Side-chain changes in a minibinder against a lipoyl-binding domain-containing protein

The target was a lipoyl-binding domain-containing protein from Actinomycetota.

Target sequence: MEIRATRSGYMVFWKGPDGDSVVEGRVVASMEQGKGSMAITAPCSGKLEILFDRGMTKDGRLLATANAG

Starting binder sequence: SMSLEELIREAIRLARRFGVDTSRAEEVLRELESRELDYDELKELKDDMMGSMIKIYEFLLSEESGATEEDIKRAEKLFDRIVEKFEERLREAQ

A model of the two together, with the target as the first chain:
Amino acid sequence: MEIRATRSGYMVFWKGPDGDSVVEGRVVASMEQGKGSMAITAPCSGKLEILFDRGMTKDGRLLATANAG
Amino acid sequence: SMSLEELIREAIRLARRFGVDTSRAEEVLRELESRELDYDELKELKDDMMGSMIKIYEFLLSEESGATEEDIKRAEKLFDRIVEKFEERLREAQ
């Protein structure tokens, strides 16, 4: 399943490493918004594959996938 | 090897070229140039500049801006460098 940015922001921090096993609904990253941050959650339980580690991002940018085993 | 102040000046120039409000970024630059700042002050300015850069970026992505893909990529690189330089200053201030 794809994890995409839903608005512009700066990607600052993944809460675990590439390849991490995550549980559905777990916060896996935060994106800075200037006046706070937006949490990014896992859409399913499975293995996290990080595709965009850091930088200015736009709405719709593919950040990661989470794949059930 | 551009300084944080030079990079912010470039961001202001870019924003002005596209008619985006620069007042927030100009205030950040003024504060950085005023005197030596502590960690908390630098963190506040980084947050302010982040907000300004996101607004500029959102406008560049809109059809109204007329920005090319090249303009957008230039802005992305510039903003990434600004964040990197802020983080360097924050580490040095601790």

All structures and outcomes described here came from computational prediction, and none was measured.

1. The first round put histidine in place of Asp47 and glutamine in place of Glu87 in the binder. Asp47, on helix 3, lay near the like-charged target Glu32, while Glu87, on helix 4, formed a salt bridge with target Arg54. Following these mutations, predicted binding was greatly reduced, and the starting design remained the parent. The complex could not be modelled reliably. Losing the bridge may have mattered, but neither mutation was tested alone.

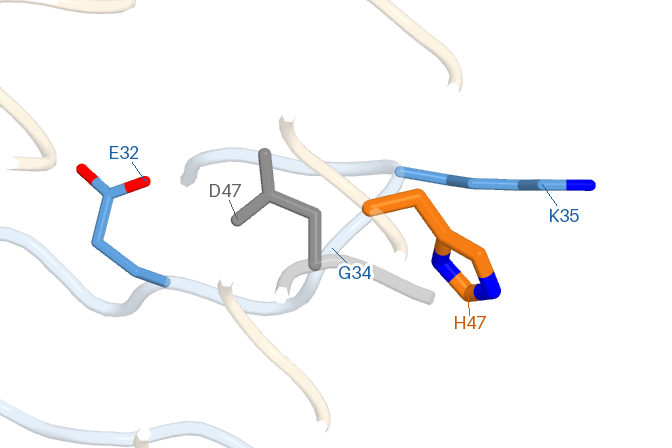
Histidine (orange) in place of Asp47 (gray), with target Glu32, Gly34 and Lys35 (blue). Each close-up shows one of several predicted models, with close polar atoms joined by dashes; the text goes by what most predictions agree on, which may be fewer bonds.

2. Consider isoleucine in place of Glu58, a helix 3 residue that rested against target Ser8. Relative to the parent, predicted affinity was sharply lowered, and the mutation was dropped. No dependable binding geometry emerged to explain why.

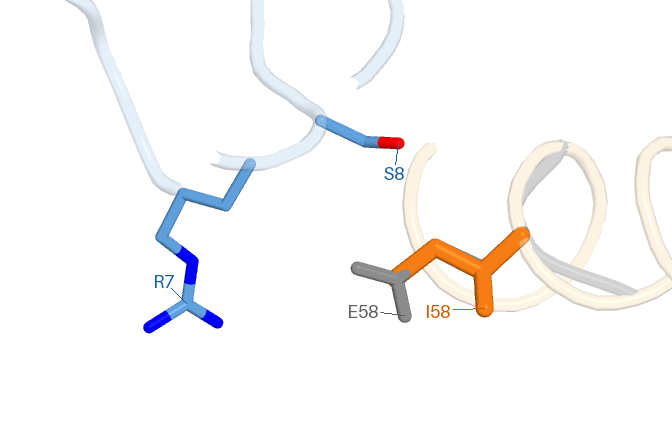
Isoleucine in place of Glu58, overlaid on the parent's pose, with target Arg7 and Ser8.

3. This round combined valine in place of Ile54 with isoleucine in place of Glu76. Ile54, on helix 3, touched target Gly9, Gln33 and Met56, and Glu76, on helix 4, paired with target Arg61. The computed effect was strongly unfavorable for binding, so the parent stood. The variant could not be placed with confidence, leaving both the shorter side chain and the lost charge as possible causes.

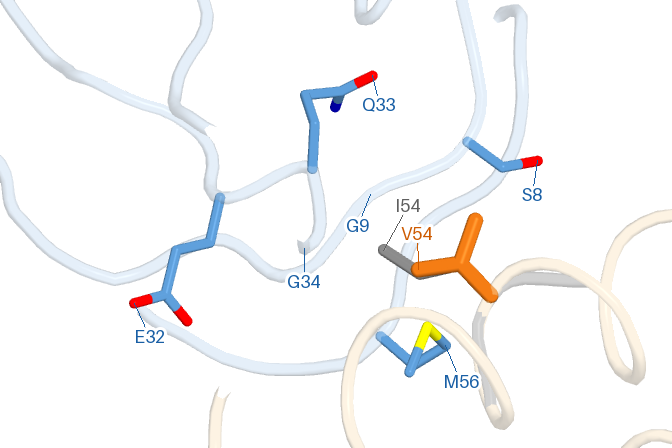
Valine in place of Ile54, overlaid on the parent's pose, with target Gly9, Gln33 and Met56.

4. Next came arginine in place of Glu84, a helix 4 residue without persistent target contact. It was predicted to help binding, and the variant became the parent. Arg84 lay near target Arg54, a meeting of like charges that did not explain the gain. The benefit may have been indirect: binder Glu76 now touched target Met56, and binder Asp80 exchanged its hydrogen bond to the Met56 backbone for one to target Tyr10.

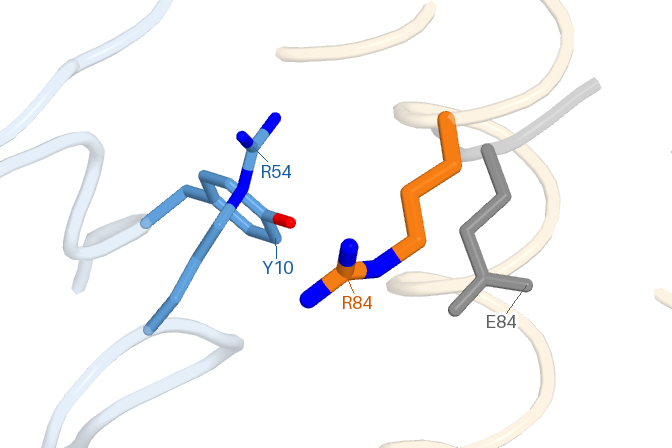
Arginine in place of Glu84, with target Tyr10 and Arg54.

5. Glutamine in place of Ile54 was paired with phenylalanine in place of Val83. Ile54 contacted target Ser8, Gly9 and Gln33, and Val83, on helix 4, met target Tyr10. Following these mutations, modelled binding was much reduced, and neither was kept. Gln54 retained target Gly9 and Gln33, Phe83 lay against target Met11 and Phe13, and binder Lys46 lost its salt bridge to target Glu32 as binder Glu44 gained one to target Lys35. Either longer side chain might have displaced the helices.

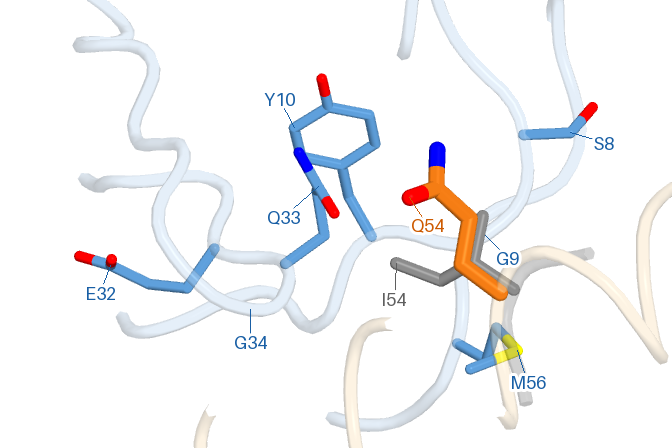
Glutamine in place of Ile54, with target Ser8, Gly9 and Gln33.

6. Consider tyrosine in place of Asp80, the helix 4 residue that leaned on target Tyr10 and hydrogen-bonded to it. Expected affinity fell far below that of the parent, which was retained. No trustworthy complex was obtained, although a bulky ring plausibly fitted poorly where a short carboxylate had served.

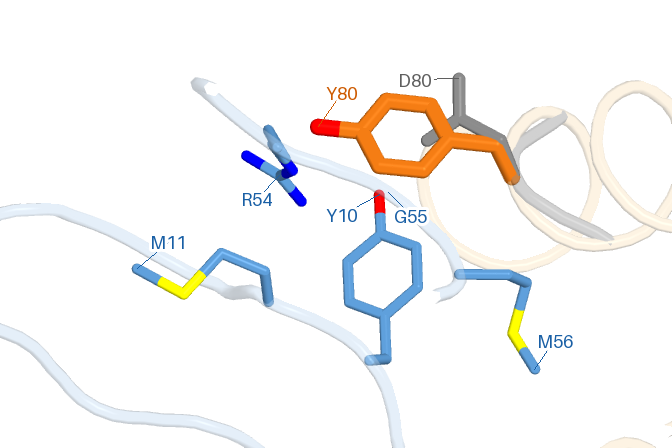
Tyrosine in place of Asp80, overlaid on the parent's pose, with target Tyr10, Arg54 and Met56.

7. This round introduced methionine in place of Asp48, on helix 3 and without lasting target contact, and glutamine in place of Arg84, near target Arg54. The predicted effect was unfavorable for binding, and both were discarded. Met48 likewise found no partner, Gln84 only grazed target Arg54, and binder Glu76 left target Met56. Position 84 seemed the likelier cause, being at the interface, but was not isolated.

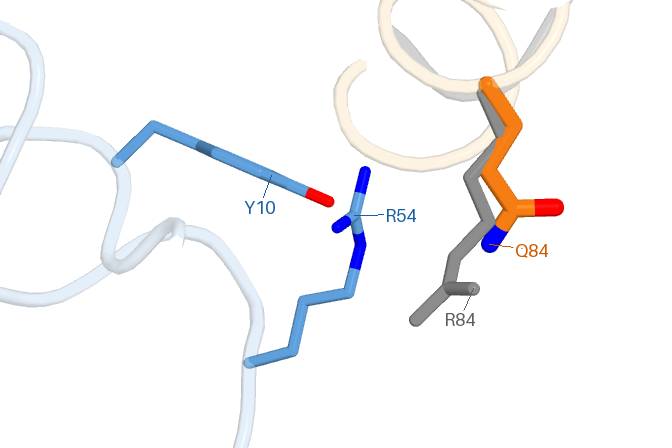
Glutamine in place of Arg84, with target Tyr10 and Arg54.

8. Next came serine in place of Ile54, which sat against the target loop residues Ser8, Gly9 and Gln33. It was predicted to help binding greatly and was carried forward. Ser54 stayed against target Gly9 and Gln33, hydrogen-bonding to the Gly9 backbone and to Gln33. Binder Asp47, Met50 and Tyr57 gained contacts with target Gly34, Met11 and Gly9, respectively, although binder Lys46 lost its bridge to target Glu32. A small hydroxyl side chain probably let helix 3 settle closer while satisfying exposed polar groups.

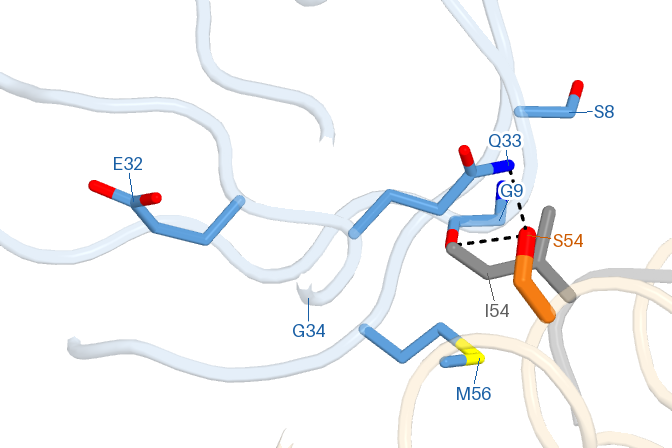
Serine in place of Ile54, with target Ser8, Gly9 and Gln33.

9. Phenylalanine in place of Tyr57 removed the hydroxyl from a helix 3 ring spanning target Gly9, Met56, Thr57 and Lys58. Following this mutation, predicted binding was reduced, and tyrosine stayed. Phe57 reached only target Gly9 and Met56, suggesting that the hydroxyl had extended the contact along the polar part of the loop.

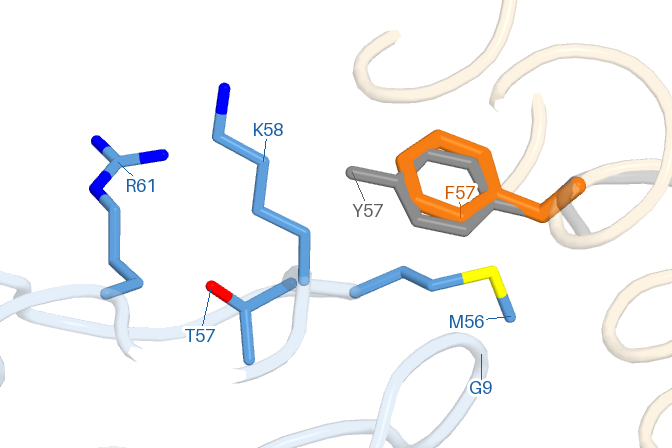
Phenylalanine in place of Tyr57, with target Gly9, Met56, Thr57 and Lys58.

10. Consider methionine in place of Phe79 together with glutamine in place of Glu87, both on helix 4. Phe79 rested on target Met56, and Glu87 paired with target Arg54. Relative to the parent, computed affinity was lowered, and the pair was set aside. Met79 preserved the contact, whereas Gln87 lost the salt bridge and merely brushed target Phe13. The missing charge was a plausible cause, though losing the rigid ring could also have contributed.

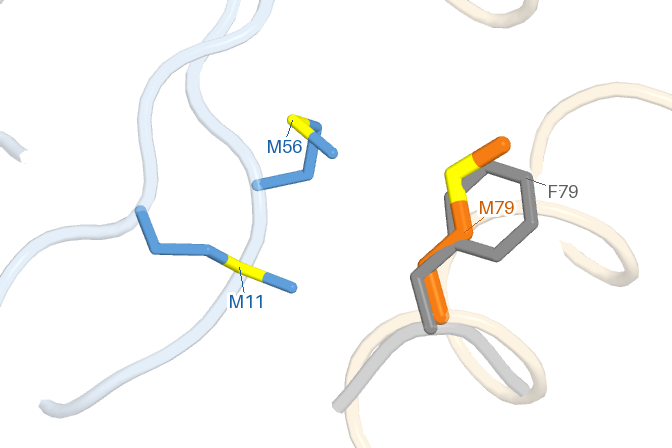
Methionine in place of Phe79, with target Met11 and Met56.

11. Serine in place of Leu61 shortened a helix 3 side chain lying against target Lys58. The modelled effect was roughly neutral for binding, and the parent was unchanged. Ser61 scarcely reached that lysine, and binder Glu76 lost its bridge to target Arg61. Binder Ile72 now met target Lys58, perhaps compensating.

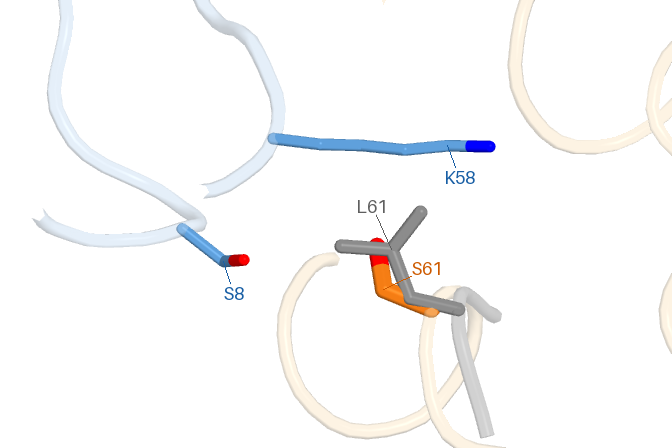
Serine in place of Leu61, with target Ser8 and Lys58.

12. Next came glutamate in place of Arg84, which by now lay directly against target Arg54. This return to the starting residue was predicted to hurt binding severely and was rejected. Despite its complementary charge, Glu84 made only glancing contact with target Arg54, and binder Tyr57 lost target Gly9. Arginine's reach and flat guanidinium group may have counted for more than charge, consistent with rounds 4 and 7.

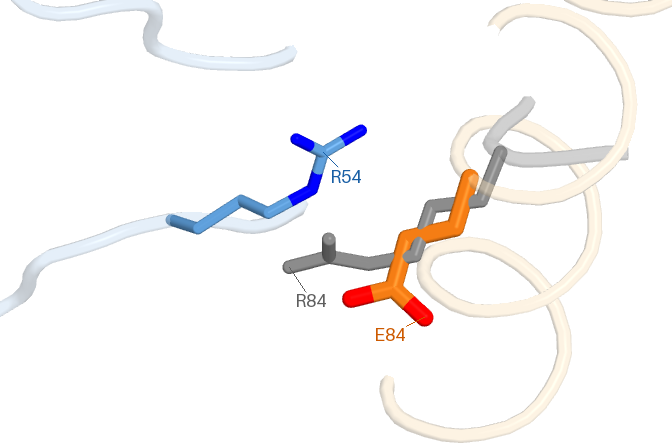
Glutamate in place of Arg84, with target Arg54.

13. Leucine in place of Met50 altered a helix 3 residue touching target Met11, Glu32 and Gly34. Following this mutation, expected binding was greatly reduced, so methionine remained. Leu50 met target Gln33 and Gly34 but missed the strand residues Met11 and Glu32. Binder Tyr57 lost contacts, and a salt bridge from binder Asp80 to target Arg54 disappeared, though binder Glu69 gained one to target Lys58. Branched leucine apparently lacked methionine's flexible reach.

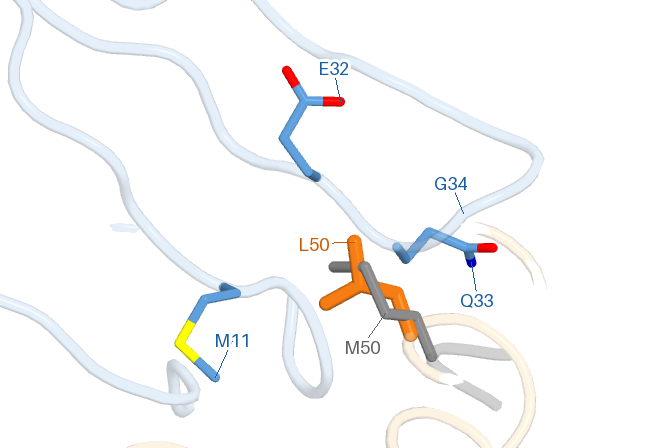
Leucine in place of Met50, with target Met11, Glu32, Gln33 and Gly34.

14. Consider histidine in place of Gly51 with isoleucine in place of Glu58, both on helix 3. Gly51 hardly reached target Gln33, and Glu58 touched target Ser8. Relative to the parent, predicted affinity was raised, and both mutations were adopted. His51 lay against target Lys35 and formed a backbone-to-backbone hydrogen bond with target Gln33, which lost its bond to binder Ser54. Ile58 covered target Ser8 and Gly9. Since isoleucine alone had fared very badly in round 2, either histidine supplied the gain or the altered surroundings now suited isoleucine.

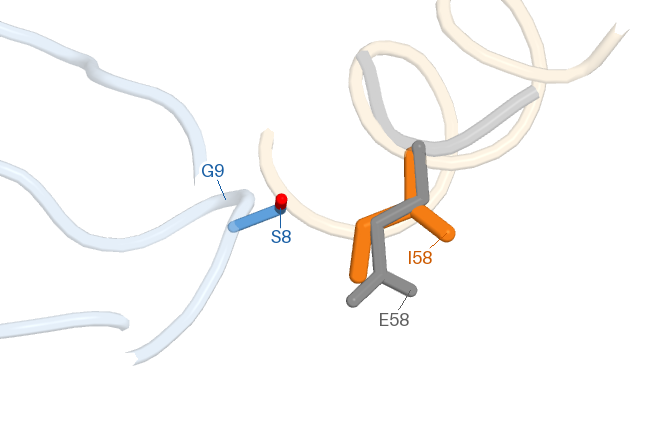
Isoleucine in place of Glu58, with target Ser8 and Gly9.

15. Tryptophan in place of Val83 enlarged a side chain that now sat on the target strand residues Met11 and Phe13. The computed effect was unfavorable for binding, and valine was kept. Trp83 held both contacts and also reached target Arg54, whose salt bridge with binder Glu87 vanished. The large ring probably crowded that pair.

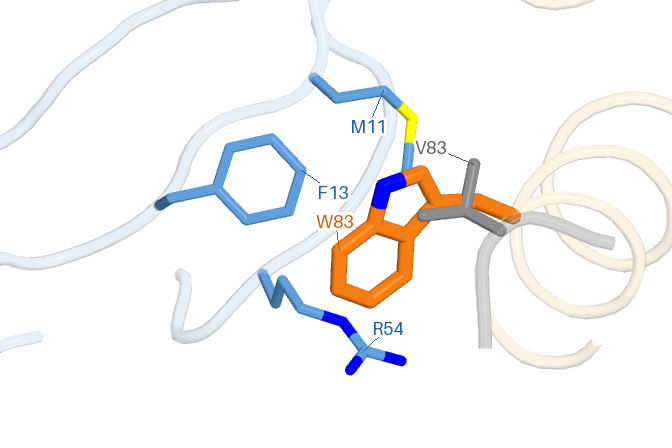
Tryptophan in place of Val83, with target Met11, Phe13 and Arg54.

16. Next came phenylalanine in place of Asp80, a salt-bridge partner of target Arg54. It was predicted to hurt binding and was not retained. Phe80 touched target Met11 and Arg54, but the bridge was gone and binder Arg84 no longer rested on that arginine. Nonpolar contact seemed a poor substitute for the charge pair.

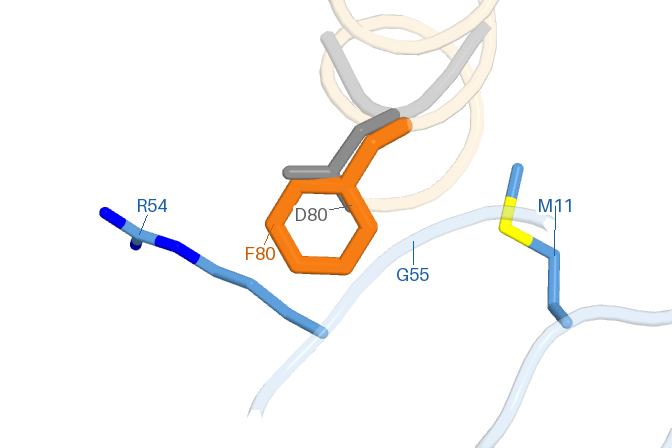
Phenylalanine in place of Asp80, with target Met11, Arg54 and Gly55.

The best design came from round 14 and carried four mutations, giving His51, Ser54, Ile58 and Arg84. It was predicted to bind far better than the start, and its interface was modelled with confidence.

Final binder sequence: SMSLEELIREAIRLARRFGVDTSRAEEVLRELESRELDYDELKELKDDMMHSMSKIYIFLLSEESGATEEDIKRAEKLFDRIVRKFEERLREAQ

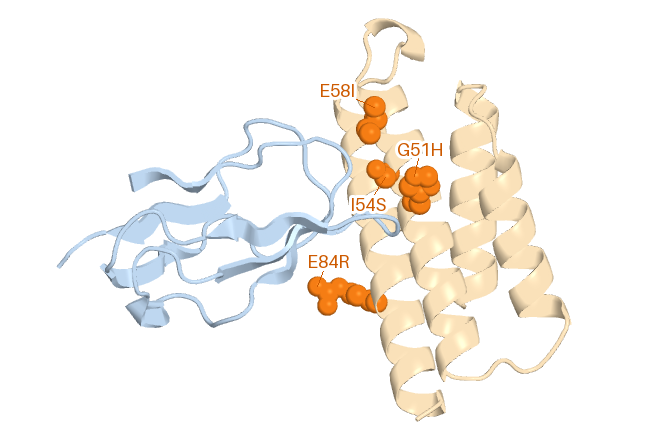
The final complex, with the target pale blue, the binder pale orange and the side chains differing from the start as orange spheres.

On binder helix 3, the predictions favored a small hydrogen-bonding serine at position 54 against target Gly9, a flexible methionine at 50 reaching target Met11, Phe13 and Glu32, and tyrosine at 57 along target Met56 to Lys58. Binder His51 and Ile58 were supported only as a pair, while position 61 accepted leucine or serine.

On helix 4, they favored surrounding target Arg54 with carboxylates at 80 and 87 and a long arginine at 84, with a compact valine at 83 over target Met11 and Phe13. Binder Phe79 on target Met56 and binder Glu76 beside target Arg61 completed the interface, though these two and Glu87 were never changed alone. The predictions argued against bulk at 54, leucine at 50, losing the hydroxyl at 57, aromatic rings at 80 or 83, and choosing glutamate at 84 on charge alone.